Researcher: The target is the biofilm development protein YmgB/AriR: MSQINSVELGGSRFNSTVYISESDVIQDIKIELASSGRLVNNKAIMIKLLERLETEKDVVQSDIFRNALEHVVYRTPDDLI

The starting nanobody, numbered sequentially along its chain, is: QVQLQESGGGSVQAGGSLRLSCVASGSNLSLIYSDWYRQAPGKQRELVAGISLKGHTLYGDFVKGRFTISRDNAKNTVYLQMDSLKPEDTAVYYCAALIMDESGGYDYYWGHGTQVTVSS

Here is the predicted structure of the unmutated complex.
Amino acid sequence: MSQINSVELGGSRFNSTVYISESDVIQDIKIELASSGRLVNNKAIMIKLLERLETEKDVVQSDIFRNALEHVVYRTPDDLI
Amino acid sequence: QVQLQESGGGSVQAGGSLRLSCVASGSNLSLIYSDWYRQAPGKQRELVAGISLKGHTLYGDFVKGRFTISRDNAKNTVYLQMDSLKPEDTAVYYCAALIMDESGGYDYYWGHGTQVTVSS
Repeated sequence: MSQINSVELGGSRFNSTVYISESDVIQDIKIELASSGRLVNNKAIMIKLLERLETEKDVVQSDIFRNALEHVVYRTPDDLI
Repeated sequence: QVQLQESGGGSVQAGGSLRLSCVASGSNLSLIYSDWYRQAPGKQRELVAGISLKGHTLYGDFVKGRFTISRDNAKNTVYLQMDSLKPEDTAVYYCAALIMDESGGYDYYWGHGTQVTVSS
């Protein structure tokens, strides 16, 4: 499955390779944050991913968003409490 | 130290039911988003169900109303009720969760997995 803004409803299949990688979602979120004048950092990106997960109904998209969330949320022994 | 522990797996005949539990251990945790995944022999891991802090749920298409995810925030526990089990549901089931600790830090955790075997 691929889903990109260039894959608009009713758009050409040829022009609308639906992406879906974690880095593409993260990049779109960074652009969204920057265009709204918001700070672009991992916490802000995480919050946006959580917002998408709250409303996403497609299981493949949800899997991509949670994988992006895992990538953004860095886990190391020094960060465990 | 934060850990996720699944339980409730086992062997069952087709048409039967199992209830999986996933308990997050640690002090003053919040489960922000929780998931169940499964991996059958020779297949890629696939998302079974997800539940948000507010209780919004999502299910994989193959579930077709047979499974129900739920959470008990007081117990830091996520459940998967599995009804009308089929042999193709045989897999290792993994719990995963985004957890906020008492310091306000966030991390994503995975359980060790619990085997579900459905005999025809």

All structures and binding outcomes here are computed rather than measured.

What is the expected outcome of changing the nanobody's Tyr33 to Phe, Leu58 to Asn and Asp107 to Trp?

Modeller: Probably diminished binding. Originally, Tyr33 in CDR1 rests on target Leu53, Leu58 in CDR2 on target Val59 and Ser62, and Asp107 in CDR3 forms a salt bridge with target Arg75. The mutant cannot be placed reliably, and no single substitution can be blamed.

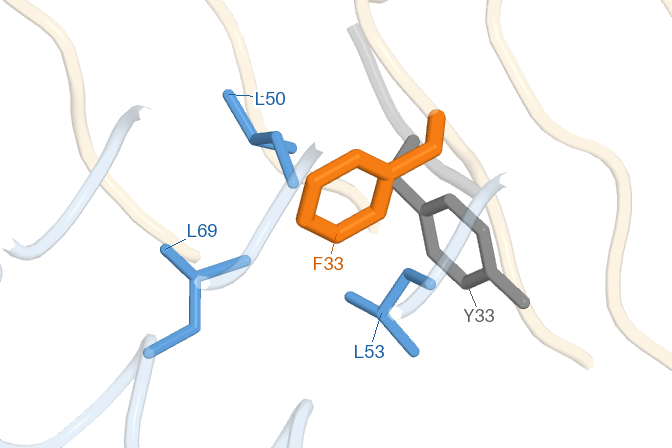
Tyr33 to Phe, overlaid on the earlier pose near target Leu50, Leu53 and Leu69, with the old side chain gray, the new one orange and target residues blue. Only one of the repeated predictions is pictured each time, with dashes for its possible hydrogen bonds; the text follows the consensus of the predictions, so the two can differ.

Researcher: Should I expect Ser52 to Tyr to boost binding?

Modeller: No, expect a decline. This CDR2 serine hydrogen-bonds to target Glu54. The mutant's position is uncertain, but a bulky ring may not fit where the small hydroxyl sat.

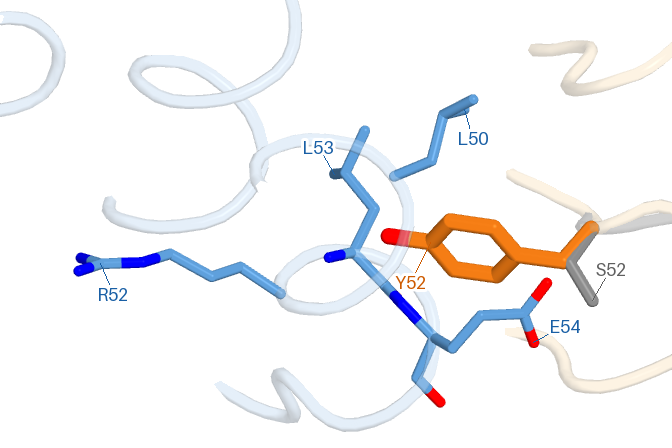
Ser52 to Tyr, overlaid on the earlier pose near target Leu53 and Glu54.

Researcher: Choose one label for His56 to Lys, Leu58 to Asp and Tyr109 to Gly together: beneficial, detrimental or neutral.

Modeller: Detrimental, by prediction. His56 in CDR2 lies against target Glu54, while Tyr109 in CDR3 only grazes target Arg75. No dependable complex emerges. Putting a charge where Leu58 meets target Val59 could be costly, though that is not tested alone.

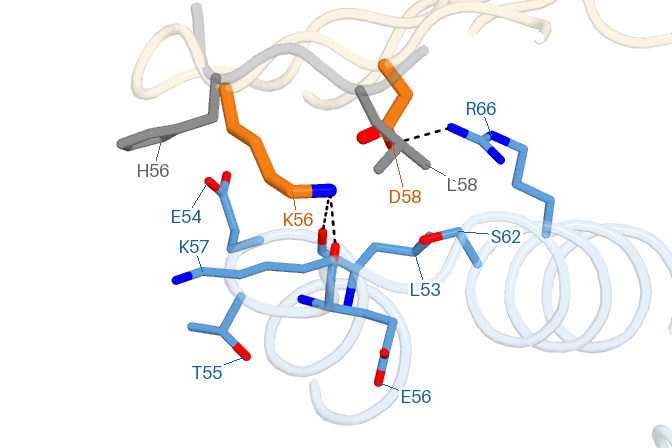
His56 to Lys and Leu58 to Asp, with target Glu54, Lys57 and Ser62.

Researcher: True or false: Asp101 to Asn, Ser103 to Leu and Tyr109 to Phe together change binding very little.

Modeller: True, as modelled, although the mutant's placement is doubtful. Of these CDR3 residues, the first two have no lasting target contact and Tyr109 is marginal, so there seems little to lose.

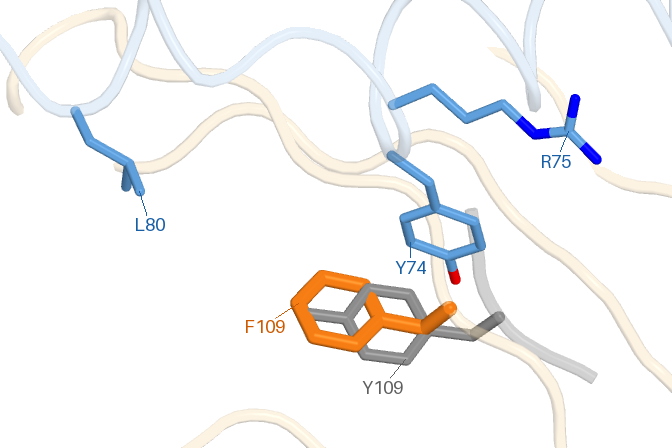
Tyr109 to Phe, with target Tyr74, Arg75 and Leu80.

Researcher: How would you describe the impact of His56 to Thr?

Modeller: Positive, the prediction says. Histidine only leans on target Glu54; threonine keeps that contact and adds a hydrogen bond. Its short, hydroxyl-bearing side chain plausibly suits the acidic partner. Nanobody Tyr33 also gains contact with target Leu50. This mutant becomes the incumbent.

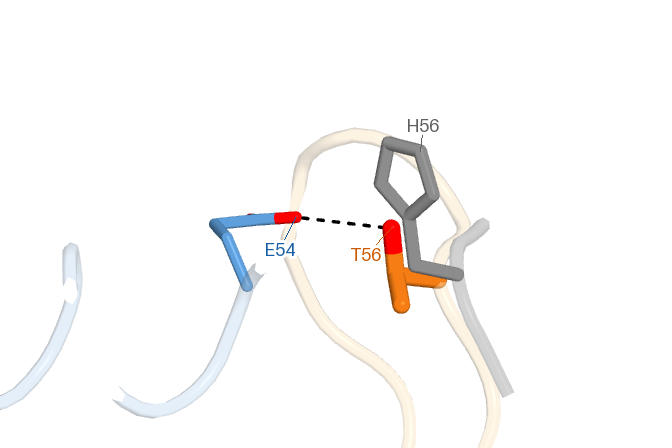
His56 to Thr, with target Glu54.

Researcher: Does a mutant with Asp35 to Gln, Thr56 to Asn and Tyr106 to Trp hold the target more tightly?

Modeller: Seemingly not; its predicted grip loosens greatly. In the incumbent, Asp35 in CDR1 forms a salt bridge with target Arg66, Thr56 bonds to target Glu54, and Tyr106 in CDR3 touches target Met46. Neutral glutamine cannot keep that charge pairing, but with no trustworthy pose, all three remain suspects.

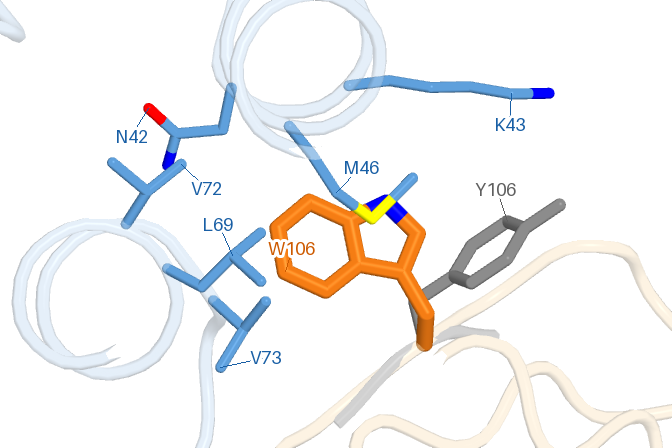
Tyr106 to Trp, overlaid on the earlier pose near target Lys43, Met46 and Val73.

Researcher: What binding outcome is expected from Lys54 to Tyr, Leu98 to Phe and Asp107 to Phe?

Modeller: Probably weaker binding. Lys54 in CDR2 lies against target Glu54, and Asp107 pairs with target Arg75. Leu98 in CDR3 nestles among target Met46, Leu50, Leu69 and Val73. An aromatic ring might crowd that hydrophobic patch, but the mutant's geometry is unresolved.

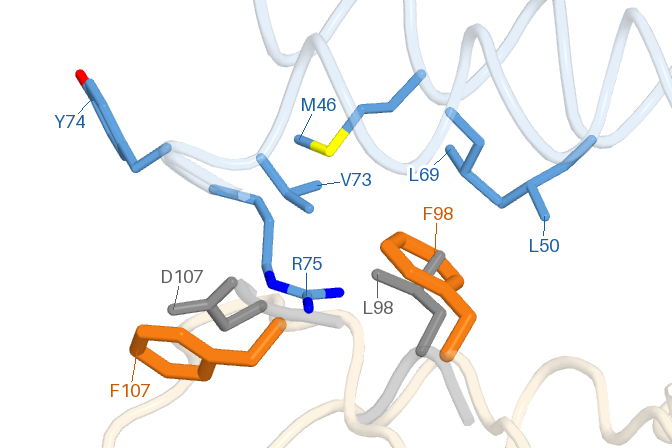
Leu98 to Phe and Asp107 to Phe, with target Met46, Leu50, Val73 and Arg75.

Researcher: Should I expect a boost from Tyr33 to Leu?

Modeller: Yes, a large boost is predicted. Tyrosine contacts target Leu50 and Leu53, whereas leucine settles against target Arg66. Nanobody Leu58 also trades target Ser62 for Lys57. Perhaps the smaller, branched side chain lets the surfaces seat better, though the contacts alone hardly explain so big a gain. This is the new incumbent.

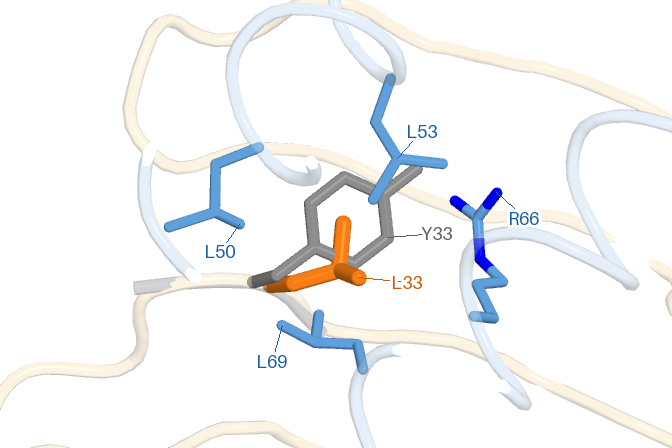
Tyr33 to Leu, with target Leu50, Leu53, Arg66 and Leu69.

Researcher: Which label fits Asp35 to Gln, Lys54 to Glu and Leu58 to Tyr: beneficial, detrimental or neutral?

Modeller: Strongly detrimental in the prediction, with no credible pose. The salt bridge to target Arg66 is again removed, an acid replaces the lysine beside target Glu54, and a large ring replaces the leucine on target Lys57 and Val59. Both mutants carrying Gln35 fare very poorly, which suggests, without proving, that Asp35 matters.

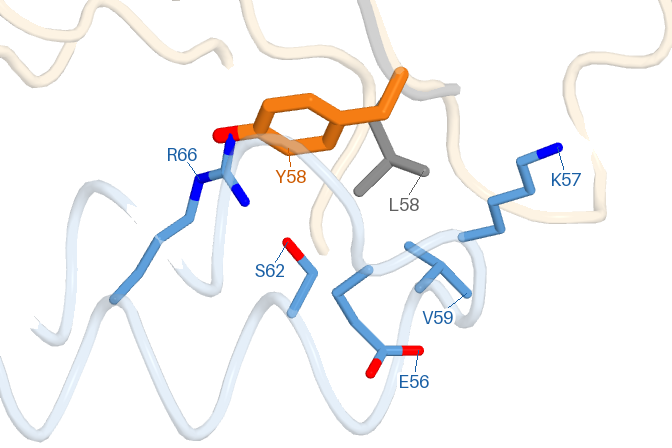
Leu58 to Tyr, overlaid on the earlier pose near target Lys57, Val59 and Ser62.

Researcher: True or false: against the incumbent, Ser52 to Thr, Leu58 to His and Asp107 to Gly change binding very little.

Modeller: False; predicted binding improves. Thr52 keeps serine's hydrogen bond to target Glu54 and adds packing, as its extra methyl group might allow. His58 leaves target Lys57 and Val59 for Leu53 and Ser62, and hydrogen-bonds to target Arg66 and the Glu56 backbone, which leucine's side chain cannot do. Asp107 by now only skims the target, as does glycine.

Elsewhere, nanobody Leu33 gains target Leu53 and nanobody Lys54 bonds through its backbone to target Glu54, while nanobody Leu47 and Leu98 lose target Val59 and Leu69, respectively. The credit cannot be divided, and all three substitutions enter the incumbent.

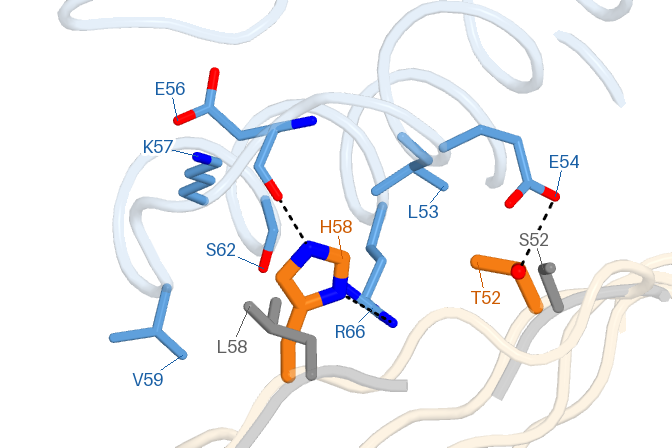
Leu58 to His and Ser52 to Thr, with target Leu53, Glu54, Glu56, Ser62 and Arg66.

Researcher: What impact does Gly105 to Arg have?

Modeller: Negligible, most likely. Neither residue at this CDR3 position touches the target consistently, so the added charge apparently finds no partner.

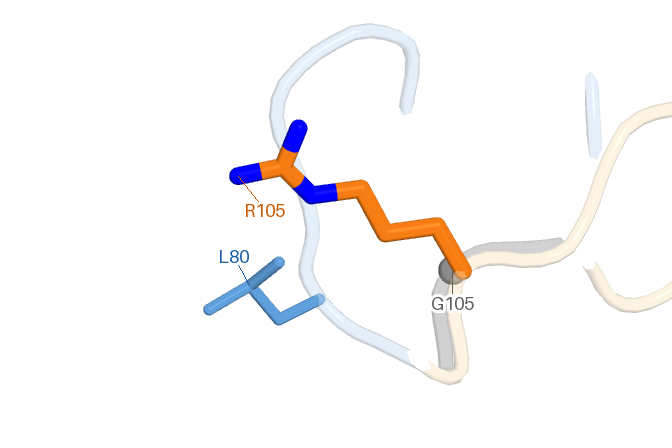
Gly105 to Arg, with target Leu80.

Researcher: Does the Ser34 to Gly mutant hold on more tightly?

Modeller: Seemingly not; its modelled grip stays similar. This CDR1 position makes no stable target contact either way. Nanobody Tyr108 gains a backbone-mediated hydrogen bond with target Tyr74 while nanobody Lys54 loses its bond to target Glu54, perhaps an even trade.

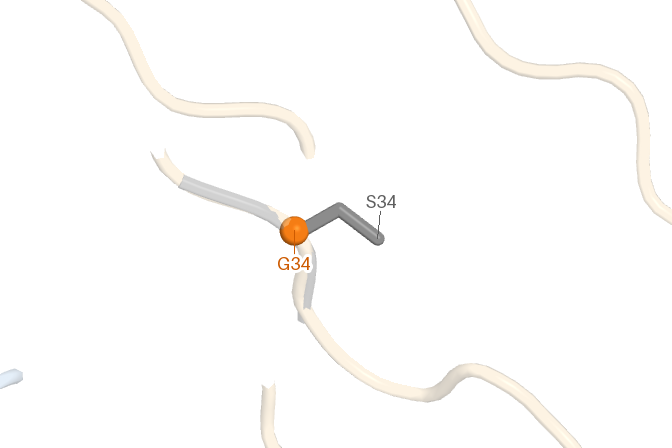
Ser34 to Gly, with no target residue close enough to draw.

Researcher: What is the expected outcome of Asp101 to Asn alone?

Modeller: Probably unchanged binding. The aspartate has no regular partner, and asparagine merely brushes target Asp78, so this CDR3 charge appears unimportant.

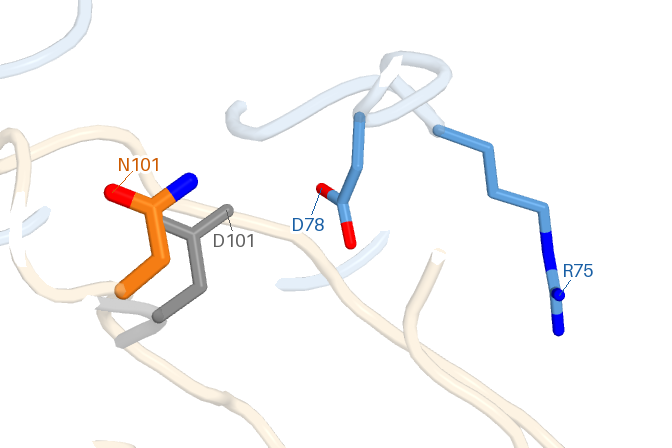
Asp101 to Asn, with target Arg75 and Asp78.

Researcher: Should I expect Lys54 to Asn to boost binding?

Modeller: No, expect about the same. Both residues lie against target Glu54 and hydrogen-bond to it, lysine doing so through its backbone. The positive charge therefore seems dispensable.

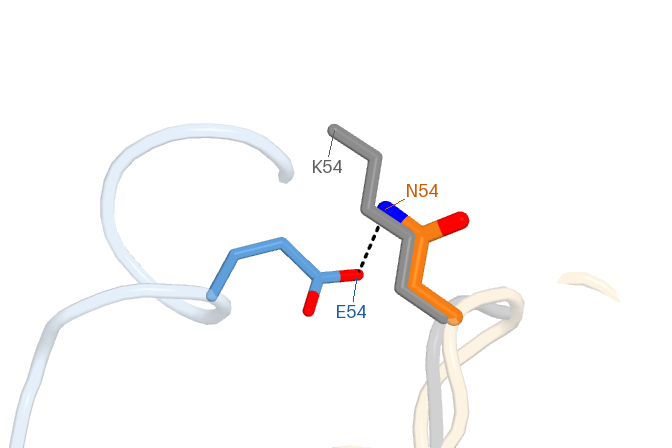
Nanobody Lys54 to Asn, with target Glu54.

Researcher: Is Gly105 to Asn beneficial, detrimental or neutral?

Modeller: Neutral, as computed. Like glycine and arginine here, asparagine makes no persistent contact with the target.

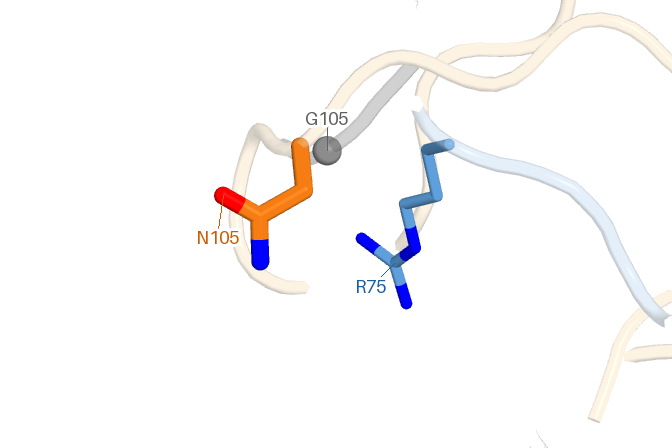
Gly105 to Asn, with target Arg75.

Researcher: True or false: Leu33 to Met, Leu98 to Asp and Tyr108 to Asp together change binding very little.

Modeller: False; predicted binding deteriorates sharply, and the pose is unreliable. In the incumbent, Leu33 meets target Leu53 and Arg66, Leu98 covers target Met46, Leu50 and Val73, and Tyr108 in CDR3 rests on target Glu70 and Val73. Acids facing hydrophobic residues and a glutamate are a plausible cause, although no substitution is isolated.

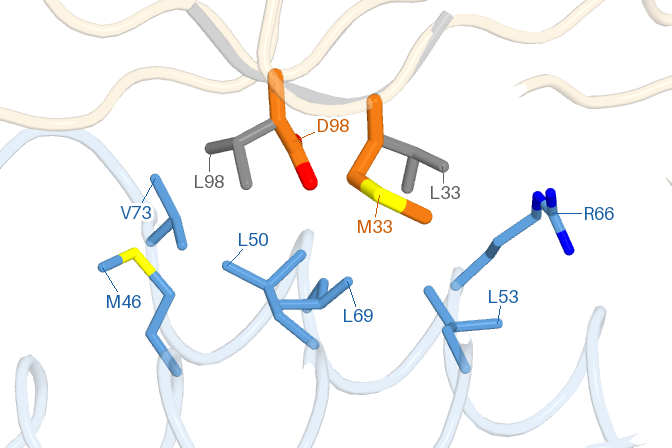
Leu98 to Asp and Leu33 to Met, overlaid on the earlier pose near target Met46, Leu50, Leu53 and Arg66.

Researcher: Which design is best overall?

Modeller: The incumbent carrying Tyr33 to Leu, Ser52 to Thr, His56 to Thr, Leu58 to His and Asp107 to Gly. It is predicted to bind far better than the starting nanobody, with a confidently modelled interface.

Its sequence is: QVQLQESGGGSVQAGGSLRLSCVASGSNLSLILSDWYRQAPGKQRELVAGITLKGTTHYGDFVKGRFTISRDNAKNTVYLQMDSLKPEDTAVYYCAALIMDESGGYGYYWGHGTQVTVSS

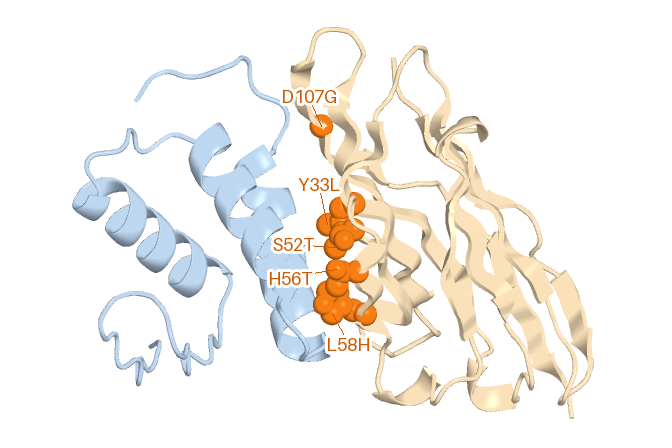
The whole final complex, with the target pale blue, the nanobody pale orange and side chains that differ from the start as orange spheres.

Researcher: What does this target want from a binder?

Modeller: The predictions favor nonpolar side chains over its helical patch of Met46, Leu50, Leu53 and Val73, supplied by nanobody Ile32, Leu33, Leu98, Tyr106 and Tyr108. Leucine instead of tyrosine at 33 gives the clearest single gain.

Around that patch, they favor compact polar partners: nanobody Thr52 and Thr56 for target Glu54, and nanobody Asp35 and His58 for target Arg66. The framework contributes too, with Tyr37 and Leu47 meeting target Asp63, and Trp110 bonding to target Glu70.

They disfavor tyrosine at nanobody position 52 and, on the weaker evidence of combined substitutions, losing Asp35 or placing acids at 98 and 108. The substitutions tried at 34, 101 and 105, which scarcely engage the target, offer no predicted gain.